# Minibinder designs against an actinomycete Nudix hydrolase

The target is a Nudix hydrolase domain-containing protein from Actinomycetes, or possibly one domain of it.

Target sequence: MTDTHENHATIRYTADVVAVTDDGRVLLIKRDWDPYEGHWALPGGHVDQGETGLQAAVRELEEETGVRVAEDELRLVGVWDQPDRDPRGRYVTVTYLATVPADTQATAGDDARDARWWPLTNLPQPLAFDHVDILNAVLRATR

Starting minibinder: EIEYELTFYGKSLEELLKLLKEKIDDELFKAIEEPLKKAYERLEKKRKKRKRTVFFASPKVGRVWASIYYYKGEYELTLRKFEE

Folding the sequences together gives this model.
Amino acid sequence: MTDTHENHATIRYTADVVAVTDDGRVLLIKRDWDPYEGHWALPGGHVDQGETGLQAAVRELEEETGVRVAEDELRLVGVWDQPDRDPRGRYVTVTYLATVPADTQATAGDDARDARWWPLTNLPQPLAFDHVDILNAVLRATR
Amino acid sequence: EIEYELTFYGKSLEELLKLLKEKIDDELFKAIEEPLKKAYERLEKKRKKRKRTVFFASPKVGRVWASIYYYKGEYELTLRKFEE
Repeated sequence: MTDTHENHATIRYTADVVAVTDDGRVLLIKRDWDPYEGHWALPGGHVDQGETGLQAAVRELEEETGVRVAEDELRLVGVWDQPDRDPRGRYVTVTYLATVPADTQATAGDDARDARWWPLTNLPQPLAFDHVDILNAVLRATR
Repeated sequence: EIEYELTFYGKSLEELLKLLKEKIDDELFKAIEEPLKKAYERLEKKRKKRKRTVFFASPKVGRVWASIYYYKGEYELTLRKFEE
């Protein structure tokens, strides 16, 4: 009954969104649960059964922040898969970029203590997981 | 630096707790039981509120991460303990 068919490593798959305004701010949520409770992080979460990473990115962004984007408004940034990036287990995350109007409003959802727009030139520290690396990659890619 | 990782399956939190109690020492079980119940409640609130097939919550107690995952009527509980 116990642990019989799950004796090899499970890889968990998440999607994250870098939502930026055209005036240089990024949307972060303040985590309300471990790991990294109380840290700022990119909106995102587990990819559901039957979802693509893109579909999960759209869904998680809305669930956590109320911000709605269409799938064709998201562009793939990359994949982050360092073995120790998540203390809960082996996690691979796919990250998407969305550009939204400067007046876009955000409201914290179920899994977030807060949702806030931060200047890209003055991000809060520390960020959860490897999200500082993700944001740096996005900044380099959009120069 | 992972000391061990254990995985259990069950149809309810009570079933998972029974299995867990059989496999880990009493001190760890006493420490993790309440955080795990809180994580289960959080997972269940999300499950009732959102239309998804996968739900997840993961409390930490000391050097142990206890992750609960729900999929199609079954819960998966994974314990990951890090070395001192």

All structures and effects described here come from computational prediction, and binding has not been measured.

## K51R and R80F

Binder K51 is a loop residue without a steady target contact, while R80, on strand 4, rests against target R88 and G89. Predicted affinity falls sharply from the starting design, and no reliable binding pose emerges. A rigid, nonpolar ring may fit this target loop poorly, though the two substitutions cannot be separated.

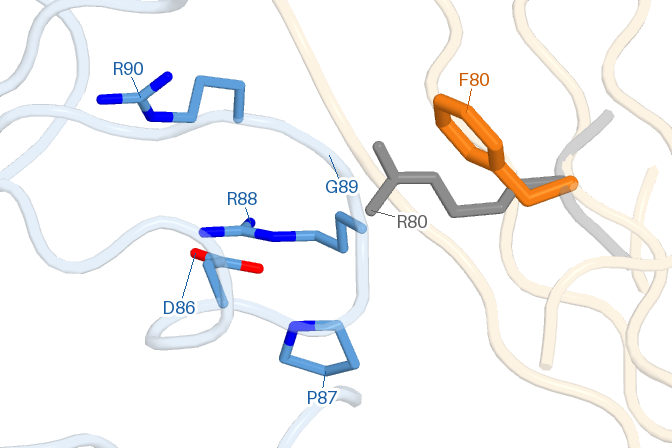
R80F overlaid on the earlier pose near target P87, R88 and G89, with the old side chain gray, the new one orange and target residues blue. Only one of the repeated predictions is pictured each time, with dashes for its possible hydrogen bonds; the text follows the consensus of the predictions, so the two can differ.

## W65L, E76V and R80D

On the binder's sheet, W65 touches target D34, P35 and P87, E76 forms a salt bridge with target R12, and R80 meets target R88 and G89. This design is predicted to bind far worse than the start and cannot be placed with confidence. Removing a charge pair and shrinking two contact residues may strip away too much at once.

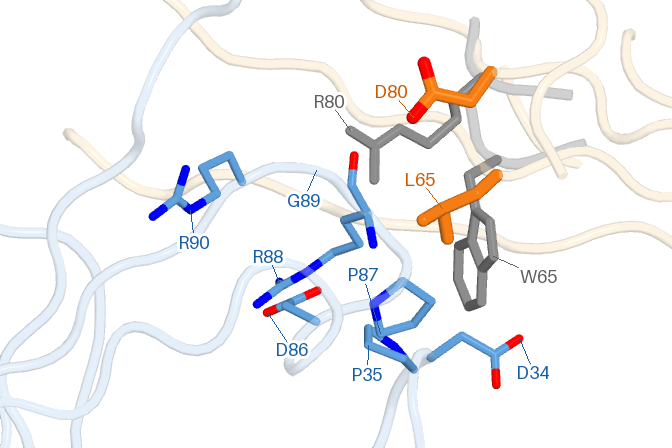
W65L and R80D overlaid on the earlier pose, with target D34, P35 and D86 to R90.

## T53S and E83K

Binder T53, in a loop, grazes target D48 and Q49, and E83 has no lasting contact. Predicted binding is essentially unchanged, so the start stands. The pose shifts, S53 brushes only target D48, and binder R52 stops resting on target R59. The threonine's methyl group appears dispensable.

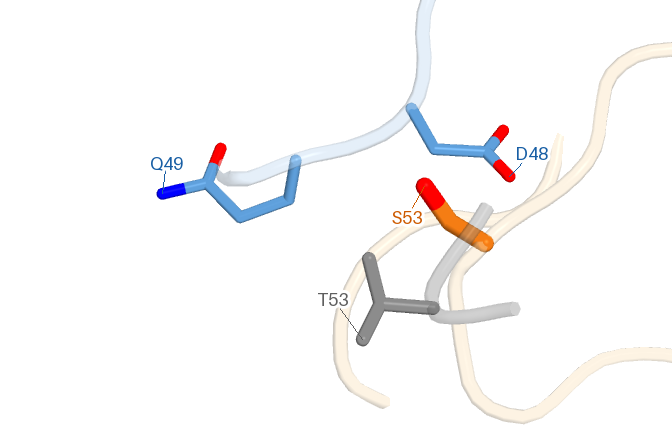
T53S beside target D48 and Q49.

## F8Y and R80K

Binder F8, on strand 1, makes no steady target contact, whereas R80 lies against target R88 and G89. Predicted affinity is lower than at the start, and the pose is uncertain. Lysine keeps the charge, so arginine's shape or hydrogen bonding may matter, unless the added hydroxyl at position 8 is responsible.

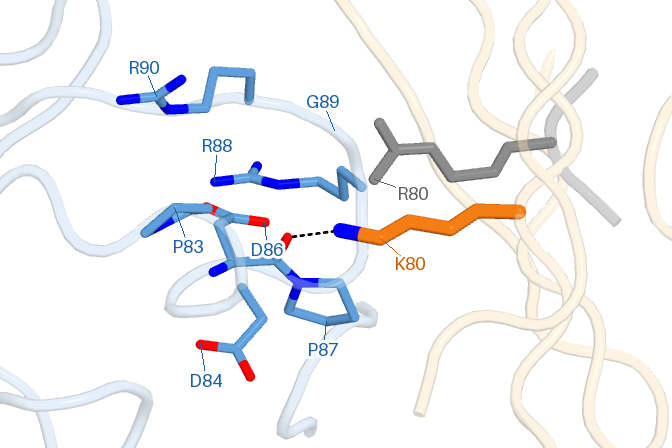
R80K beside target D86 to R90.

## L19N, R50Q and E76K

Binder L19, in helix 1, does not engage the target. R50, in a loop, touches target E63, and E76 pairs with target R12. Together the substitutions are predicted to diminish binding greatly, leaving no dependable pose. K76 would face a like charge and Q50 would offer acidic neighbors no opposite one, while N19 could unsettle the fold.

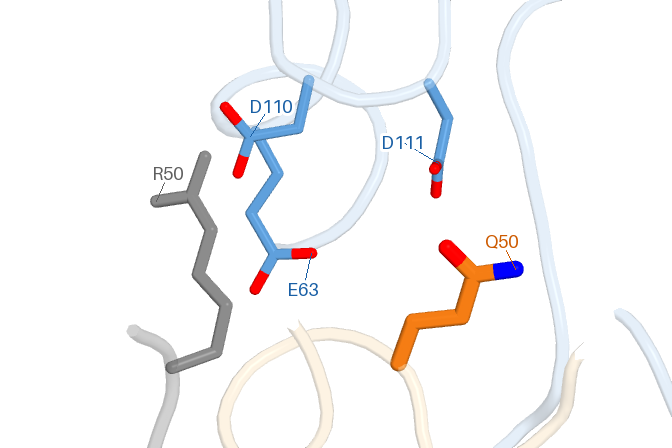
R50Q overlaid on the earlier pose, with target E63, D110 and D111.

## T53S and W65L

Binder T53 lightly touches target D48 and Q49, and W65, on strand 3, spans target D34, P35 and P87. Predicted binding is improved, and this becomes the best design so far. S53 keeps its light contacts, and L65 sits against target P87 and R88. Binder K60 now reaches target D34, and binder Y69 meets target H46. A smaller hydrophobic side chain may let the sheet settle closer, although W65L is not tested alone.

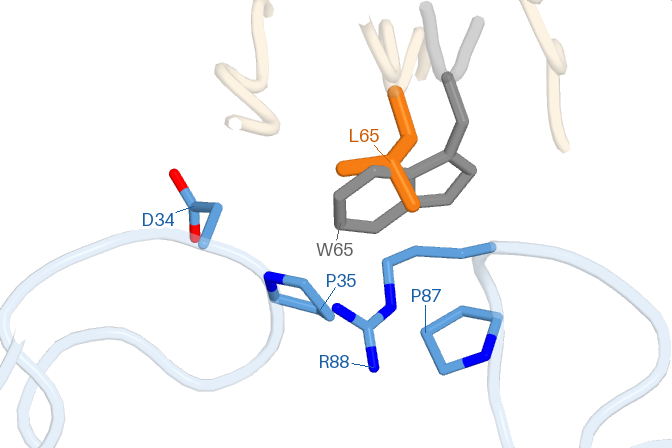
W65L among target D34, P35, P87 and R88.

## V54I and F56E

Binder V54, in the loop before strand 2, hydrogen-bonds through the backbone to target D48, and F56 lies against target H46 and R88. Predicted affinity drops far below that of the best design so far, with no trustworthy pose. Either substitution could be responsible, since one adds bulk beside a backbone contact and the other changes an aromatic contact.

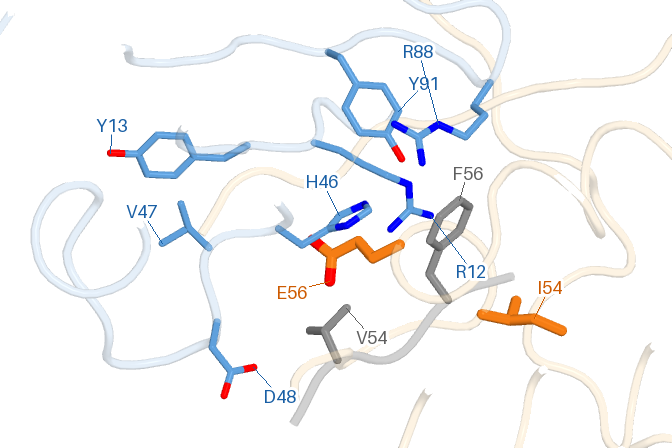
V54I and F56E overlaid on the earlier pose, with target H46, D48 and R88.

## A39Q and A57V

Both binder alanines border target W33: A39 rests against it from helix 2, and A57 skims it from strand 2. The design is predicted to bind much worse, and its placement is unreliable. Enlarging both may crowd the tryptophan or the binder's own helix-sheet packing.

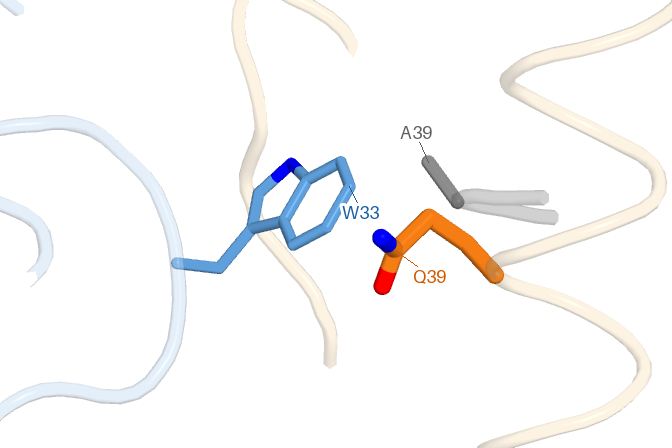
A39Q beside target W33.

## K45E, A57G and P59A

Binder K45, in helix 2, has no steady partner on the target, while A57 and P59 just reach target W33. Predicted affinity rises, making this the best design so far, with all three added to T53S and W65L.

G57 still skims the tryptophan, and E45 and A59 make no steady contact. Binder S58 gains a hydrogen bond to the target's D34 backbone and L65 picks up target P35, while binder Y69 loses target H46 and a hydrogen bond to target Y91. A more adaptable strand 2 may help, but no single substitution can be credited.

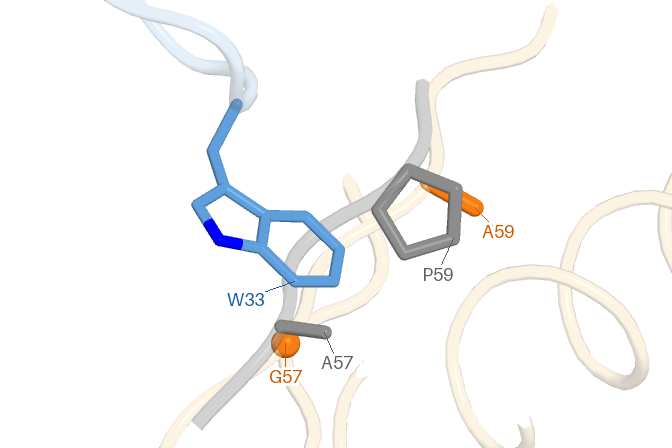
A57G and P59A near target W33.

## L19R and A39L

Binder L19 has no regular target contact, and A39 touches target W33. Predicted binding stays about level, and neither substitution is kept. L39 still contacts the tryptophan, so some bulk seems tolerated here. Binder K60 replaces S58 in hydrogen bonding to target D34, and binder K46 loses touch with target D110.

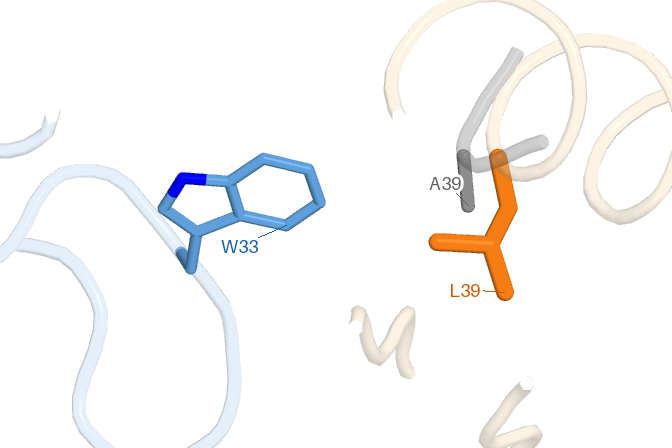
A39L beside target W33.

## I2V and F56E

Binder I2 makes no steady target contact, and F56 rests against target H46 and R88. The pair is predicted to boost binding, and both join the best design so far.

E56 keeps both contacts and adds a salt bridge to target R88, a plausible source of the gain, though I2V is not separated from it. Binder V54 gains target H46, Y69 regains its bond to target Y91, and K60 takes over from S58 in bonding to target D34. Contacts from binder A39 to target W33 and from binder K46 to target D110 disappear. The earlier loss with F56E now points toward V54I, although the surrounding sequence has also changed.

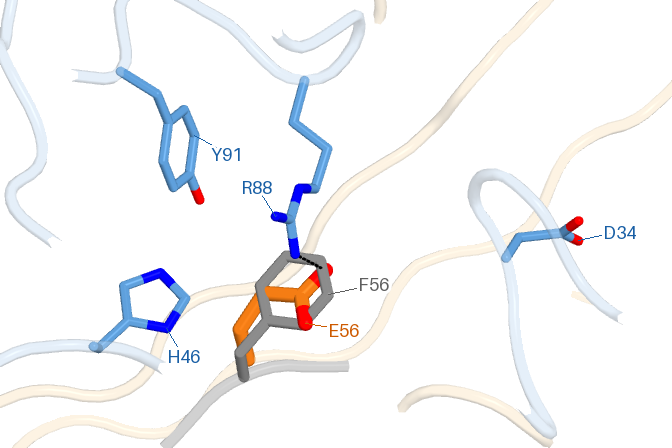
F56E among target D34, H46, R88 and Y91.

## A31K and K37R

Binder A31 and K37 lie in helix 2 without steady target contacts. Predicted affinity hardly moves, and the best design so far stands. Neither new side chain engages the target, which probably explains the lack of effect.

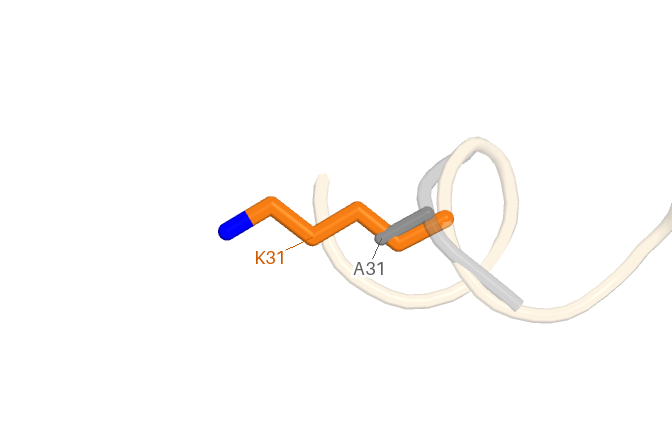
A31K, with no target residue close enough to draw.

## E22Q and R42M

Binder E22, in helix 1, has no target partner, while R42, in helix 2, pairs with target D32 and lies against target W33. Predicted binding is severely reduced, and no convincing pose is found. Methionine could cover the ring but cannot form the salt bridge, making R42M the likelier cause.

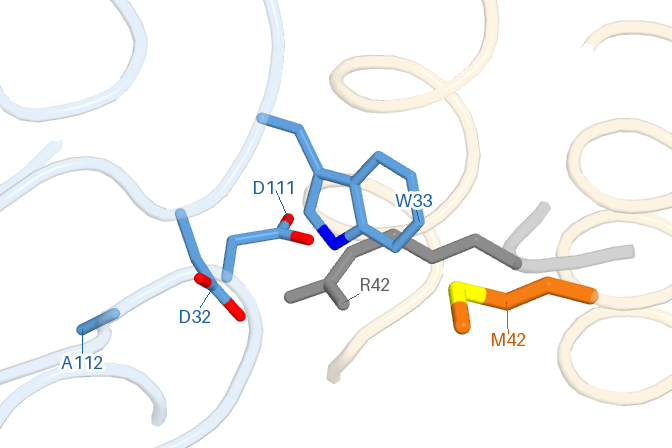
R42M overlaid on the earlier pose, with target D32, W33 and D111.

## S58Y and L65A

Binder S58 touches target D34, and L65 touches target P87 and R88. Predicted affinity is much lower. Y58 spreads across target D34, P35 and R88, but A65 loses its contacts and the pose shifts. Despite new contacts elsewhere, the salt bridges from binder R42 to target D32 and binder K46 to target D111 break. Moving bulk from position 65 to 58 may pull helix 2 out of position.

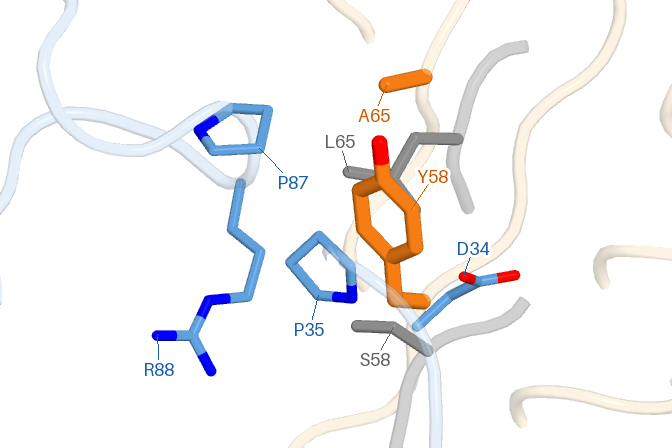
S58Y and L65A with target D34, P35, P87 and R88.

## E44L, V54I and K60M

Binder E44 makes no steady target contact. V54 touches target H46 and bonds through the backbone to target D48, while K60 has both packing and a backbone hydrogen bond with target D34. The design is predicted to bind far worse and lacks a reliable pose. Isoleucine may crowd its site, and methionine removes a positive charge beside an aspartate.

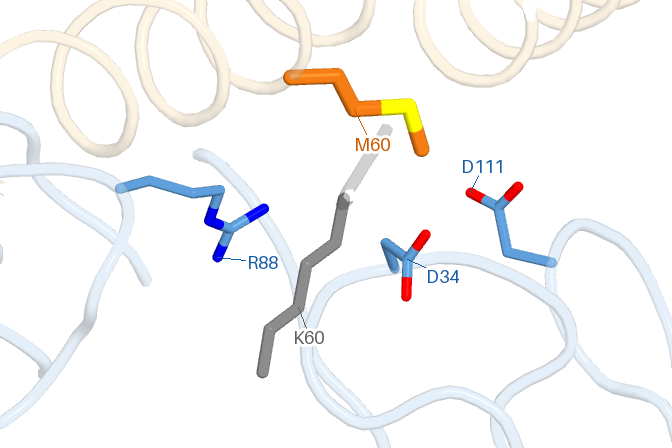
K60M overlaid on the earlier pose, with target D34, R88 and D111.

## V54I, K60M and Y71E

Binder V54 again starts against target H46 and D48, and K60 against target D34. Y71, on strand 3, touches and hydrogen-bonds to target Q49. Predicted affinity falls steeply, and the pose is again uncertain. Every design containing V54I fares badly, suggesting a tight fit there, but losing the lysine or tyrosine may contribute.

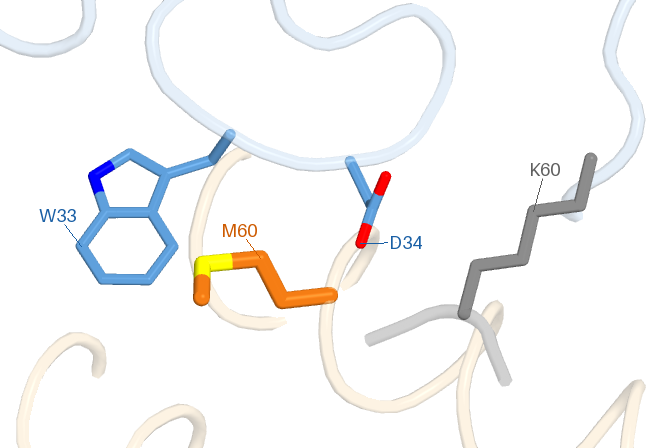
K60M overlaid on the earlier pose, with target W33 and D34.

## K18S, D26E and V64L

Binder K18 and D26, in the helices, and V64, on strand 3, all lack steady target contacts. Predicted binding is about the same, and none is carried forward. The new residues also stay clear of the target, and the loss of binder V54's contact with target H46 has little apparent cost.

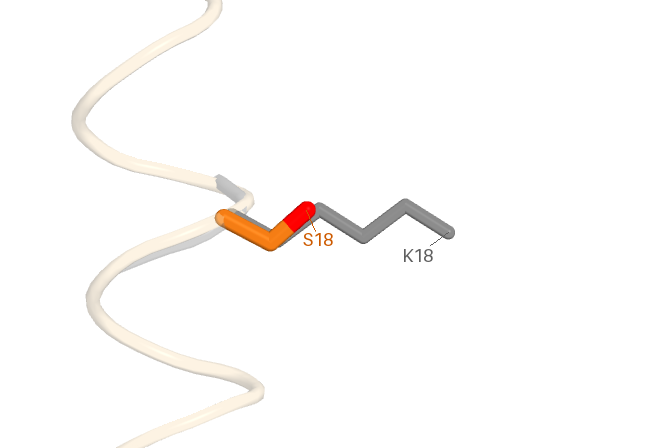
K18S, with no target residue close enough to draw.

## F8T and R80L

Binder F8 does not engage the target, whereas R80 now lies along target P87 and R88 and hydrogen-bonds to the P87 backbone. These substitutions are predicted to diminish binding substantially. L80 retains only target R88, and binder Y69 loses its bond to target Y91. All four R80 replacements come with losses, consistent with a need for arginine's reach and bonding geometry, though none is isolated and F8T could disturb the fold.

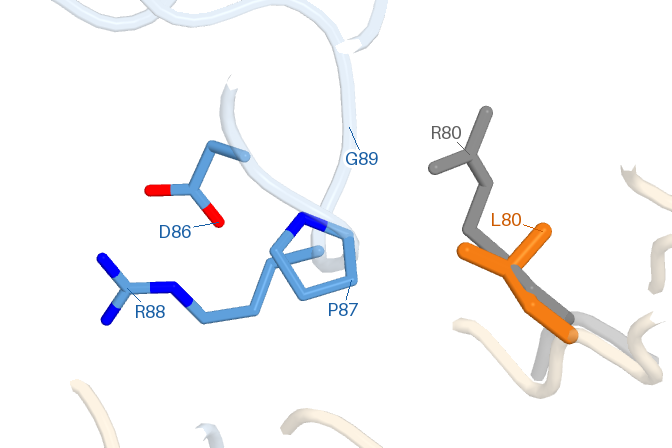
R80L beside target D86 to G89.

## R52P and Y69E

Binder R52 forms salt bridges with target E60 and E63 and touches target D48 and R59, despite the latter's like charge. Y69 rests against target R12 and bonds to target Y91. Predicted binding is greatly reduced. P52 only grazes target D48, and binder S53 and V54 lose their backbone bonds to it. Binder R50 trades its salt bridge with target D110 for one with E63, and E69 gains one with target R12. These new pairs apparently cannot offset the disrupted loop and lost tyrosine.

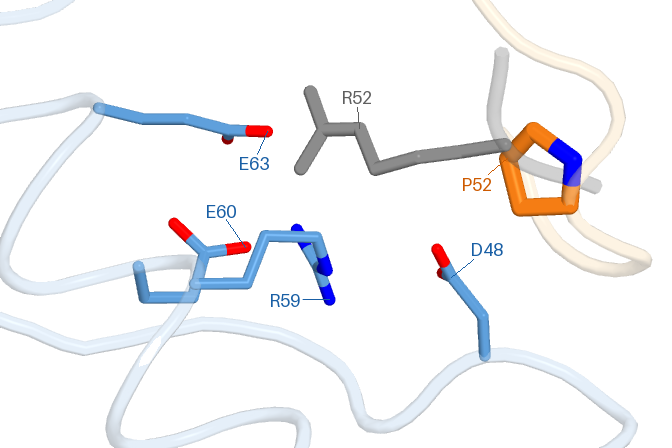
R52P with target D48, R59, E60 and E63.

## The design with I2V, K45E, T53S, F56E, A57G, P59A and W65L

This is the best design overall. It is predicted to bind far better than the start, and its interface is modelled with confidence.

Final minibinder: EVEYELTFYGKSLEELLKLLKEKIDDELFKAIEEPLKKAYERLEEKRKKRKRSVFEGSAKVGRVLASIYYYKGEYELTLRKFEE

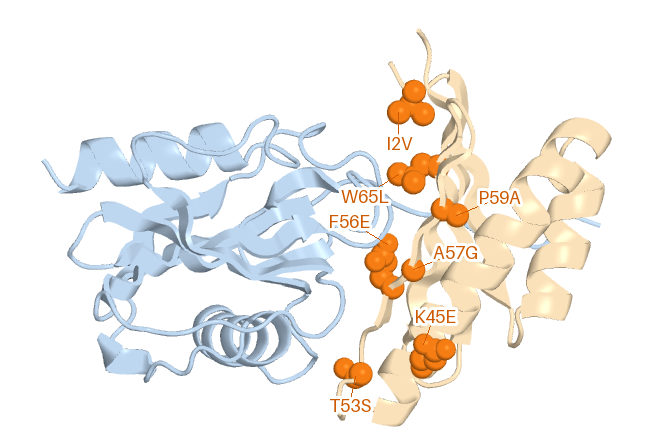
The whole complex, with the target pale blue, the binder pale orange and side chains that differ from the start as orange spheres.

## What the predictions favor

The predictions favor positive side chains facing the target's acidic residues. Binder R42 meets target D32 and W33, K46 meets D111, K49 and R50 meet D110, R52 meets E60 and E63, and K60 meets D34. The target's arginines suit glutamates, with binder E56 at R88 and E76 at R12.

The target's P87–R88 loop is best matched by binder L65, R80 and F82, which offer nonpolar surface and an arginine hydrogen bond. Binder Y69 and Y71 combine packing with hydrogen bonds to target Y91 and Q49, while S53 and V54 hold target D48 through backbone bonds. Small residues are favored at binder positions 57 to 59.

The predictions argue against replacing binder R42 or R80, introducing V54I or R52P, reversing the charge at 76, or shifting bulk from 65 to 58. Each warning rests on combined substitutions, so it is stronger for the combination than for any one residue. Designs changing only positions without target contacts show little predicted gain or loss.